User: The target is a colicin E3-like ribonuclease domain-containing protein from Pseudomonadota: MRMAYCPAPRTLRGFPKATKVVPKTPIQGGGLRKRWKDVDGTIYEWDYAHGRVEKYDSQGHHQGEFDP

The starting antibody Fv is: VH: EVQLVQSGAEVKKPGASVKVSCKASGYTFTDYWMHWVRQAPGQGLEWIGGIDPDDGATIYRRKFQGRVTMTADTSTSTVYMELSSLRSEDTAVYYCARSTIVFLGYWGQGTLVTVSS VL: DVQVTQSPSSLSASVGDRVTITCRSSQSLLTNKGYNFLSWYLHKPGKAPQLLIYEASNRASGVPDRFSGSGSGTDFTLTISSLQPEDFATYYCMQSNNNPITFGQGTKVEIK

Predicted starting complex, target first:
């Protein structure tokens, strides 16, 4: 079945203090995941297939997927 | 209607640089990566790299690292690919193509770059 | 790098023939979500490549039903059920599962 494509938003409305940072994580298809960092060190990376963010704490531990 | 319109053909001498443009229309320019693919005479398709116009992030195929620079101008919805230190084997048709991560659905018309003495 | 290898490199066929082209990948192109990152393109001299099939089996918009794709993992097939005069071209598979994106070497379909 067709995979959805959800373009990344310019900002994360649910995390208004998070700012864009240099992307690091490869995505399939030759690009890099859009990435934001919050004031407490939390990292969010965009999930193009589902239109959500993957959340990582300041130590890099995956915390789950969240709506932007 | 999605359109990708590239700059015209170029003739260069070995050691020079070339800068090819690709102007996008018909969609939100910053939503999609743009890739560059070339085809040398008698050869297959070869991926060069890509750029995210939203933040300028790039990824380049290793053989081109250090010789290729991709940039994007959001005010004109245009991406550029500059290839330096040209050699005769860089003679090719260069295409821009918009990606949805999985596939290259829309292609520019191609730009012939000829490198000859 | 992930290599994709097409077979045959060229073939001669007549209008109306059924044509089958295979693409074999050095690594699986199937994701843990069940998507195959394999696409097929048609390329004629002087024209841009044209997407035919994406995700192994989905026809792109405007592509005639005579084109179909199948396969999963490492082995993929493009089938043209009844070759038409406009189908004489070079066909490429492309994997996009791993960087760098790589294309097969191409299959030239020529009129007999």
């Amino acid at each position: 079945m067709r995979m959805a494509y959800c373009p990344a938003p310019r900002t994360l409305r649910g995390f208004p203090k998070a700012t864009k940072v240099v992307p690091k994580t490869p995505i399939q298809g030759g690009g890099l995941r859009k990435r934001w960092k919050d004031v407490d060190g939390t990292i969010y990376e965009w999930d193009y297939a589902h239109g959500r963010v993957e959340k990582y704490d300041s130590q890099g531990h995956h915390q789950g997927e969240f709506d932007p | 209607e999605v359109q990708l319109v590239q700059s015209g053909a170029e003739v260069k001498k070995p050691g020079a640089s070339v800068k090819v443009s690709c102007k996008a229309s018909g969609y939100t320019f910053t939503d999609y990566w743009m890739h560059w693919v070339r085809q040398a005479p008698g050869q297959g398709l070869e991926w060069i790299g890509g750029i995210d116009p939203d933040d300028g992030a790039t990824i380049y195929r290793r053989k081109f690292q250090g010789r290729v620079t991709m940039t994007a101008d959001t005010s004109t919805s245009t991406v550029y690919m500059e290839l330096s230190s040209l050699r005769s084997e860089d003679t090719a048709v260069y295409y821009c193509a918009r990606s949805t991560i999985v596939f290259l659905g829309y292609w520019g018309q191609g730009t012939l770059v000829t490198v000859s003495s | 790098d992930v290599q994709v290898t097409q077979s045959p490199s060229s073939l001669s066929a007549s209008v109306g023939d059924r044509v089958t082209i295979t693409c074999r990948s050095s690594q699986s192109l199937l994701t843990n979500k069940g998507y195959n990152f394999l696409s097929w393109y048609l390329h004629k001299p002087g024209k841009a490549p044209q997407l035919l099939i994406y995700e192994a089996s989905n026809r792109a918009s405007g592509v005639p039903d005579r084109f179909s794709g199948s396969g999963s993992g490492t082995d993929f097939t493009l089938t043209i059920s009844s070759l038409q005069p406009e189908d004489f071209a070079t066909y490429y598979c492309m994997q996009s599962n791993n960087n760098p994106i790589t294309f097969g070497q191409g299959t030239k379909v020529e009129i007999k």

Reply: All structures and binding effects discussed here are computational predictions, not experimental measurements.

User: Numbering each chain sequentially, what does heavy-chain T100→V in CDR-H3 do?

Reply: Predicted affinity falls. Threonine rests against target Y5, and valine keeps its shape but trades the hydroxyl for a methyl. The hydroxyl may matter, but this variant has no reliable modelled structure to show why.

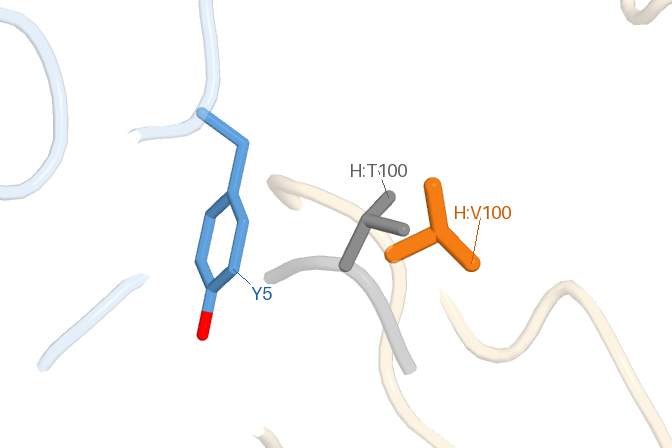
Heavy-chain T100→V beside target Y5, with the old side chain gray, the new one orange and target residues blue. Here and below, any dashes link polar atoms that lie close in one sampled model; some don't hold up in repeat predictions, and the text doesn't count them.

User: What about heavy-chain D54→F in CDR-H2?

Reply: Computed binding is about the same, so the start remains the incumbent. The aspartate forms salt bridges with target R10, K20 and K34, which phenylalanine cannot do. The variant's placement is uncertain, leaving this tolerance unexplained.

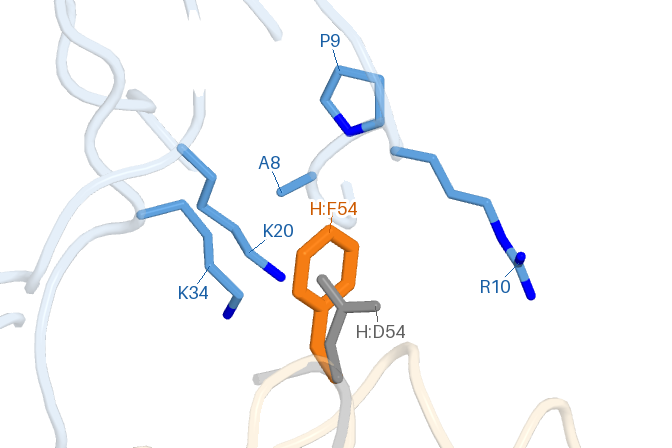
Heavy-chain D54→F with target R10, K20 and K34.

User: And nearby, heavy-chain D52→E?

Reply: Predicted affinity hardly moves. The aspartate pairs with target K34. Glutamate keeps the charge on a longer side chain, but the modelled complex is too uncertain to say whether the bridge survives.

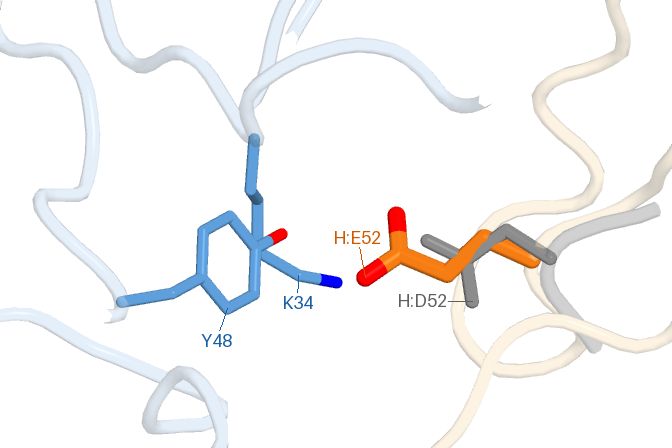
Heavy-chain D52→E with target K34 and Y48.

User: How does light-chain Y35→I in CDR-L1 fare?

Reply: It is about as likely to bind, by the model. Both residues lie against target M3, suggesting that this methionine accepts an aliphatic partner as readily as an aromatic one.

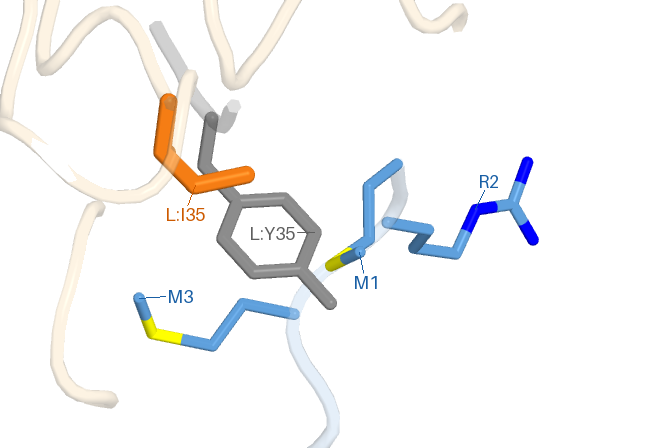
Light-chain Y35→I near target M1, R2 and M3.

User: Suppose light-chain N97→L and N99→T come together in CDR-L3?

Reply: Computed binding holds level. Light-chain position 97 exchanges a hydrogen bond to target Q28 for packing against it, while position 99 touches target G30 either way. Neither substitution is kept.

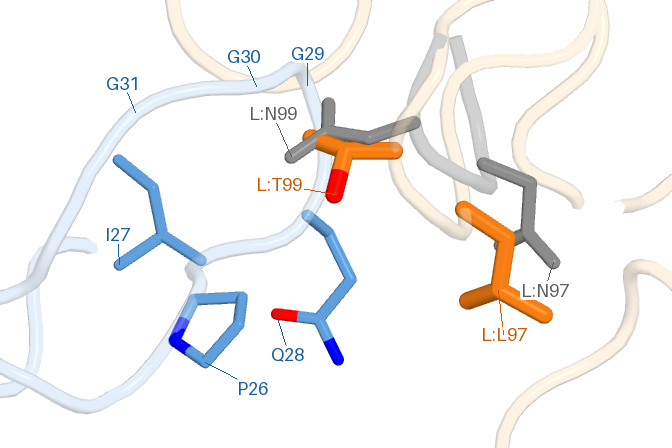
Light-chain N97→L and N99→T along target P26 to G31.

User: What of heavy-chain D31→I in CDR-H1 with light-chain Y54→G in the framework?

Reply: The pair makes a comparable predicted binder. Isoleucine still touches target P7 and keeps the hydrogen bond to target Y5, which uses the antibody's backbone. Glycine gives up tyrosine's hydrogen bond and packing with target R2, and heavy-chain T100 loses contact with target Y5, at no evident net cost.

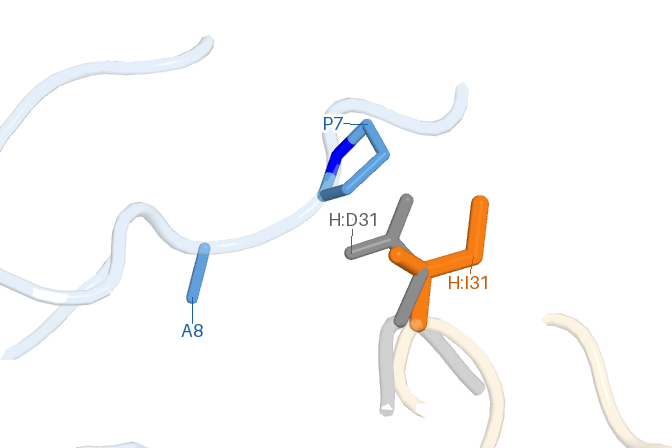
Heavy-chain D31→I beside target P7 and A8.

User: And heavy-chain L104→Y in CDR-H3 with light-chain N99→T?

Reply: Predicted affinity rises, and this variant becomes the incumbent. The contacts do not explain it. Neither residue at heavy-chain 104 touches the target consistently, the threonine only grazes target G30 where asparagine packed, and light-chain Y54 loses its hydrogen bond to target R2. Neither substitution appears alone, so the gain belongs to the pair.

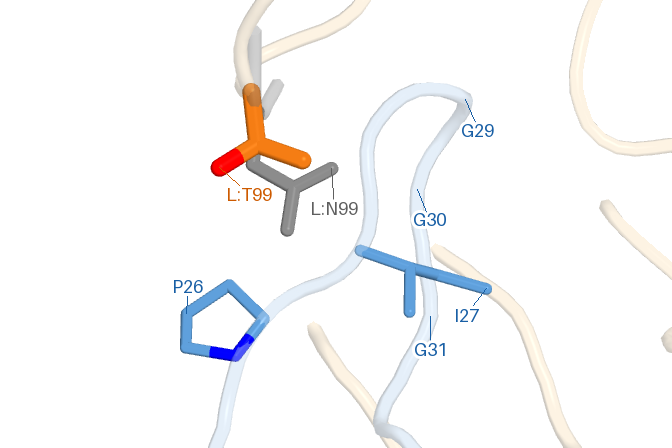
Light-chain N99→T near target G29, G30 and G31.

User: On that background, what does heavy-chain D31→E do?

Reply: It leaves computed binding essentially unchanged. Glutamate preserves the backbone hydrogen bond to target Y5 and the contact with P7, as isoleucine does, so side-chain identity seems to matter little here. Light-chain Y54 regains its bond to target R2 without apparent benefit.

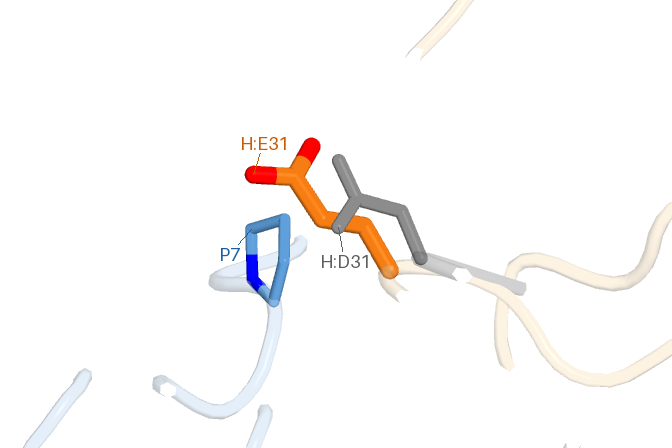
Heavy-chain D31→E beside target P7.

User: How about heavy-chain I59→M in CDR-H2 plus light-chain Y35→L?

Reply: That is a poorer predicted binder. Methionine extends isoleucine's contact with target L32 to G30 and G31, while leucine keeps tyrosine's contacts with target M1 and M3. Heavy-chain D55 loses its salt bridge to target K34 and heavy-chain A57 leaves target P23, although other contacts form, including a hydrogen bond from light-chain K33 to target H50. CDR-H2 may sit less well, but neither substitution can be blamed alone.

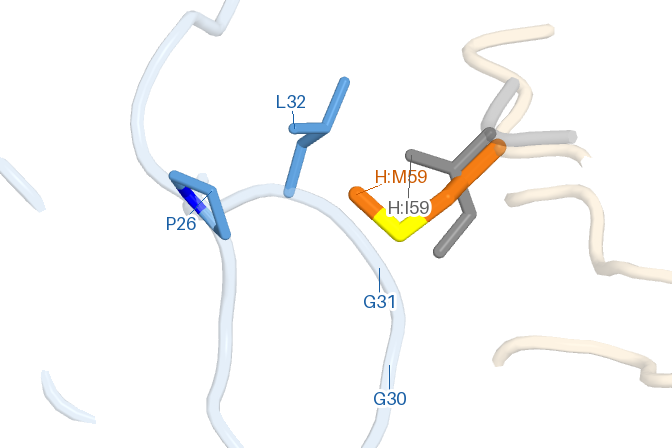
Heavy-chain I59→M with target G30, G31 and L32.

User: What happens with light-chain Y54→D?

Reply: Predicted affinity stays near the incumbent's. Packing against target R2 becomes a salt bridge, and light-chain K33 picks up contact with target H50. Together with the glycine variant, this suggests that little depends on how that arginine is held.

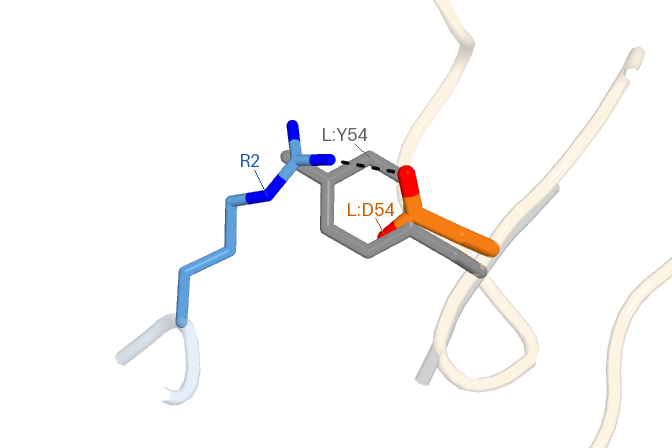
Light-chain Y54→D beside target R2.

User: And light-chain Y35→A?

Reply: Computed binding goes down. Alanine loses tyrosine's contacts with target M1 and M3, and heavy-chain I101 and V102 also lose hold of that M3. Among other shifts, the bridge from heavy-chain D55 to target K34 disappears. A bulky side chain here probably helps enclose the methionine in a hydrophobic cluster shared by both antibody chains.

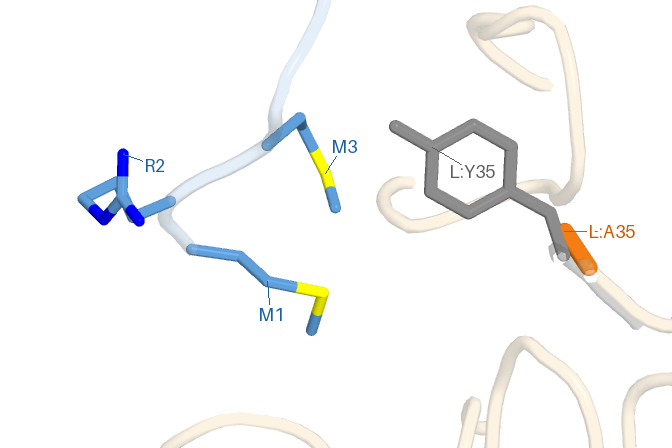
Light-chain Y35→A near target M1, R2 and M3.

User: What does heavy-chain I59→S give?

Reply: A far better predicted binder, which becomes the incumbent. Where isoleucine leans on target L32, serine hydrogen-bonds to the backbone of target G30. Heavy-chain H35 gains a bond to the backbone of target G29, heavy-chain W47 meets target G30, and light-chain Y54 bonds to target R2 again. Glycines leave their backbone accessible, so a polar neighbor plausibly suits this target loop better than a hydrophobic one.

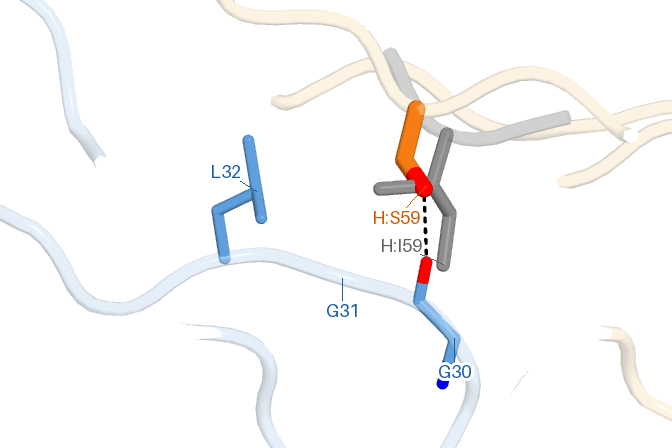
Heavy-chain I59→S with target G30, G31 and L32.

User: With that serine in place, how does light-chain Y35→W compare?

Reply: The model finds it about equally likely to bind. Tryptophan keeps the contact with target M3 and also reaches A49, while light-chain Y54 loses its bond to target R2. Bulk beyond tyrosine's seems to add nothing, and tyrosine stays.

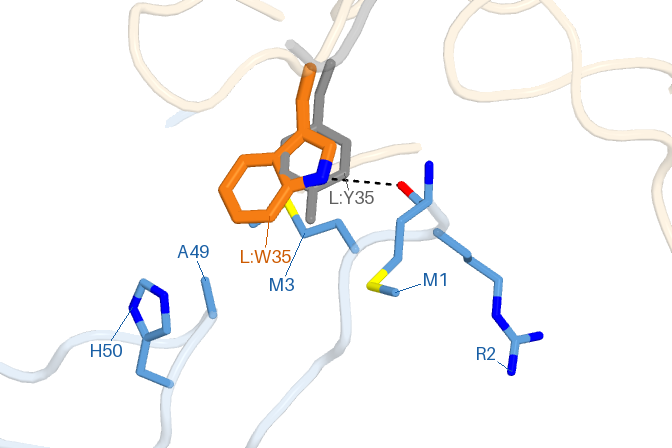
Light-chain Y35→W near target M3, A49 and H50.

User: What about heavy-chain V102→G in CDR-H3?

Reply: Predicted affinity rises sharply, making this the incumbent. Valine's contact with target M3 gives way to a backbone-to-backbone hydrogen bond with target Q28. Heavy-chain S59, I101 and Y104 gain packing against target L32, A49 and G29, respectively. Heavy-chain H35 and I101 lose hydrogen bonds to target G29, and light-chain E55 leaves target R2. Glycine's small size and flexibility probably let CDR-H3 settle against the target backbone.

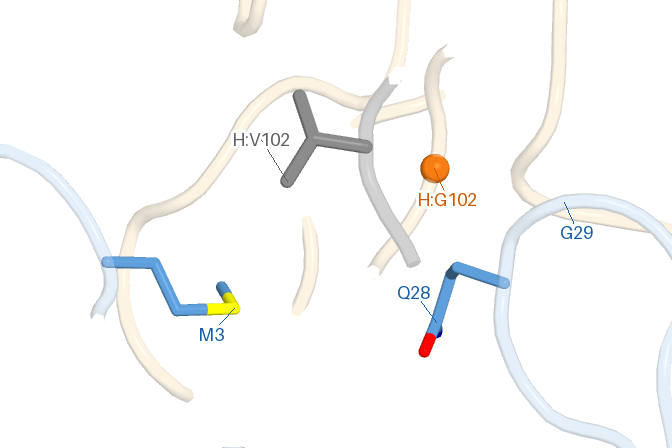
Heavy-chain V102→G with target M3, Q28 and G29.

User: And heavy-chain A57→D in CDR-H2?

Reply: There is no real change in computed binding. Aspartate keeps alanine's contact with target P23 and forms a salt bridge with target K20, but heavy-chain D54 loses its own bridge to that lysine. One acid apparently just replaces another as its partner.

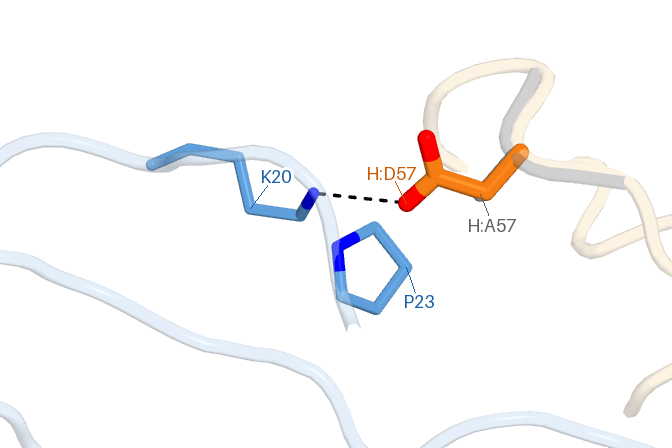
Heavy-chain A57→D beside target K20 and P23.

User: How does light-chain F37→Q in CDR-L1 turn out?

Reply: This variant is less likely to bind, by the model. Phenylalanine touches both target M3 and Q28, whereas glutamine reaches only Q28, and light-chain N97 loses its hydrogen bond to that residue. The ring probably offers the methionine a nonpolar surface while holding the target glutamine in position.

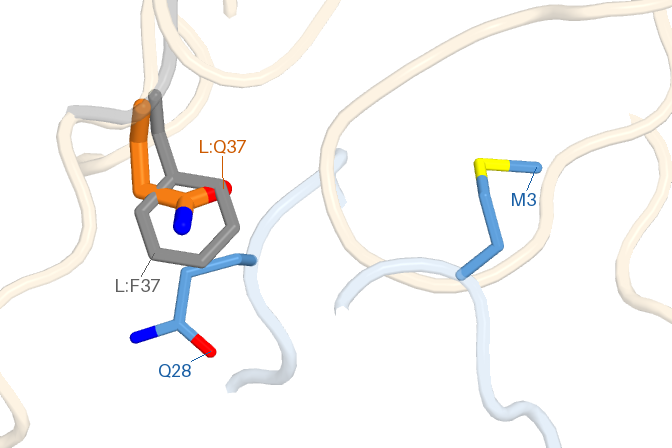
Light-chain F37→Q with target M3 and Q28.

User: What about heavy-chain S59→R with light-chain I101→V in CDR-L3?

Reply: Predicted affinity is similar, so the incumbent stays. Arginine gives up serine's bond to target G30, keeps contact with L32 and reaches P26. Valine retains target G29 but loses G30, and heavy-chain W33 gains a hydrogen bond to the backbone of target L32. These changes may offset each other, so in this pairing neither serine's small size nor its hydrogen bond appears indispensable.

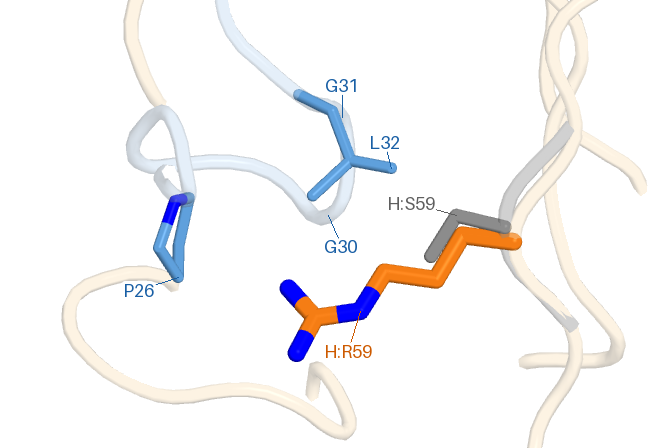
Heavy-chain S59→R with target P26, G30, G31 and L32.

User: Which design comes out best overall, and what does this target want from a binder?

Reply: The best carries heavy-chain I59→S, V102→G and L104→Y with light-chain N99→T, and is a far better predicted binder than the start: VH: EVQLVQSGAEVKKPGASVKVSCKASGYTFTDYWMHWVRQAPGQGLEWIGGIDPDDGATSYRRKFQGRVTMTADTSTSTVYMELSSLRSEDTAVYYCARSTIGFYGYWGQGTLVTVSS VL: DVQVTQSPSSLSASVGDRVTITCRSSQSLLTNKGYNFLSWYLHKPGKAPQLLIYEASNRASGVPDRFSGSGSGTDFTLTISSLQPEDFATYYCMQSNNTPITFGQGTKVEIK

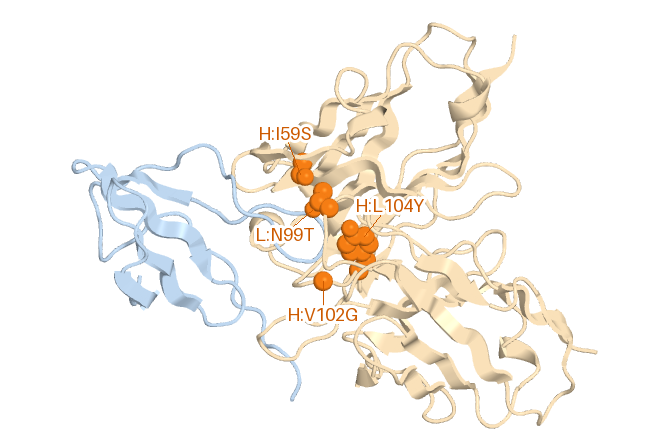
The whole final complex, with the target pale blue, the binder pale orange and side chains that differ from the start as orange spheres.

Above all, the predictions favor a close fit to the backbone of the target's Q28 to L32 loop. Heavy-chain G102 and S59 hydrogen-bond to target Q28 and G30, while heavy-chain Y104 and light-chain S96 bond to target G29. Heavy-chain W33, H35 and W47 and light-chain I101 pack around the loop. Glycine is preferred to valine at heavy-chain 102, and a polar residue to isoleucine at heavy-chain 59. Heavy-chain Y104 and light-chain T99 are supported only as a pair.

Around target M3 and Y5, the predictions favor a sizeable hydrophobic residue at light-chain 35, phenylalanine at light-chain 37 and threonine at heavy-chain 100, with heavy-chain I101 touching both target residues. Alanine at light-chain 35, glutamine at light-chain 37 and valine at heavy-chain 100 are the ones to avoid.

Heavy-chain D52, D54 and D55 face the target's basic R10, K20 and K34, although heavy-chain 54 tolerates phenylalanine in the starting design. Adding an acid opposite target K20 or R2 brings no gain in computed binding.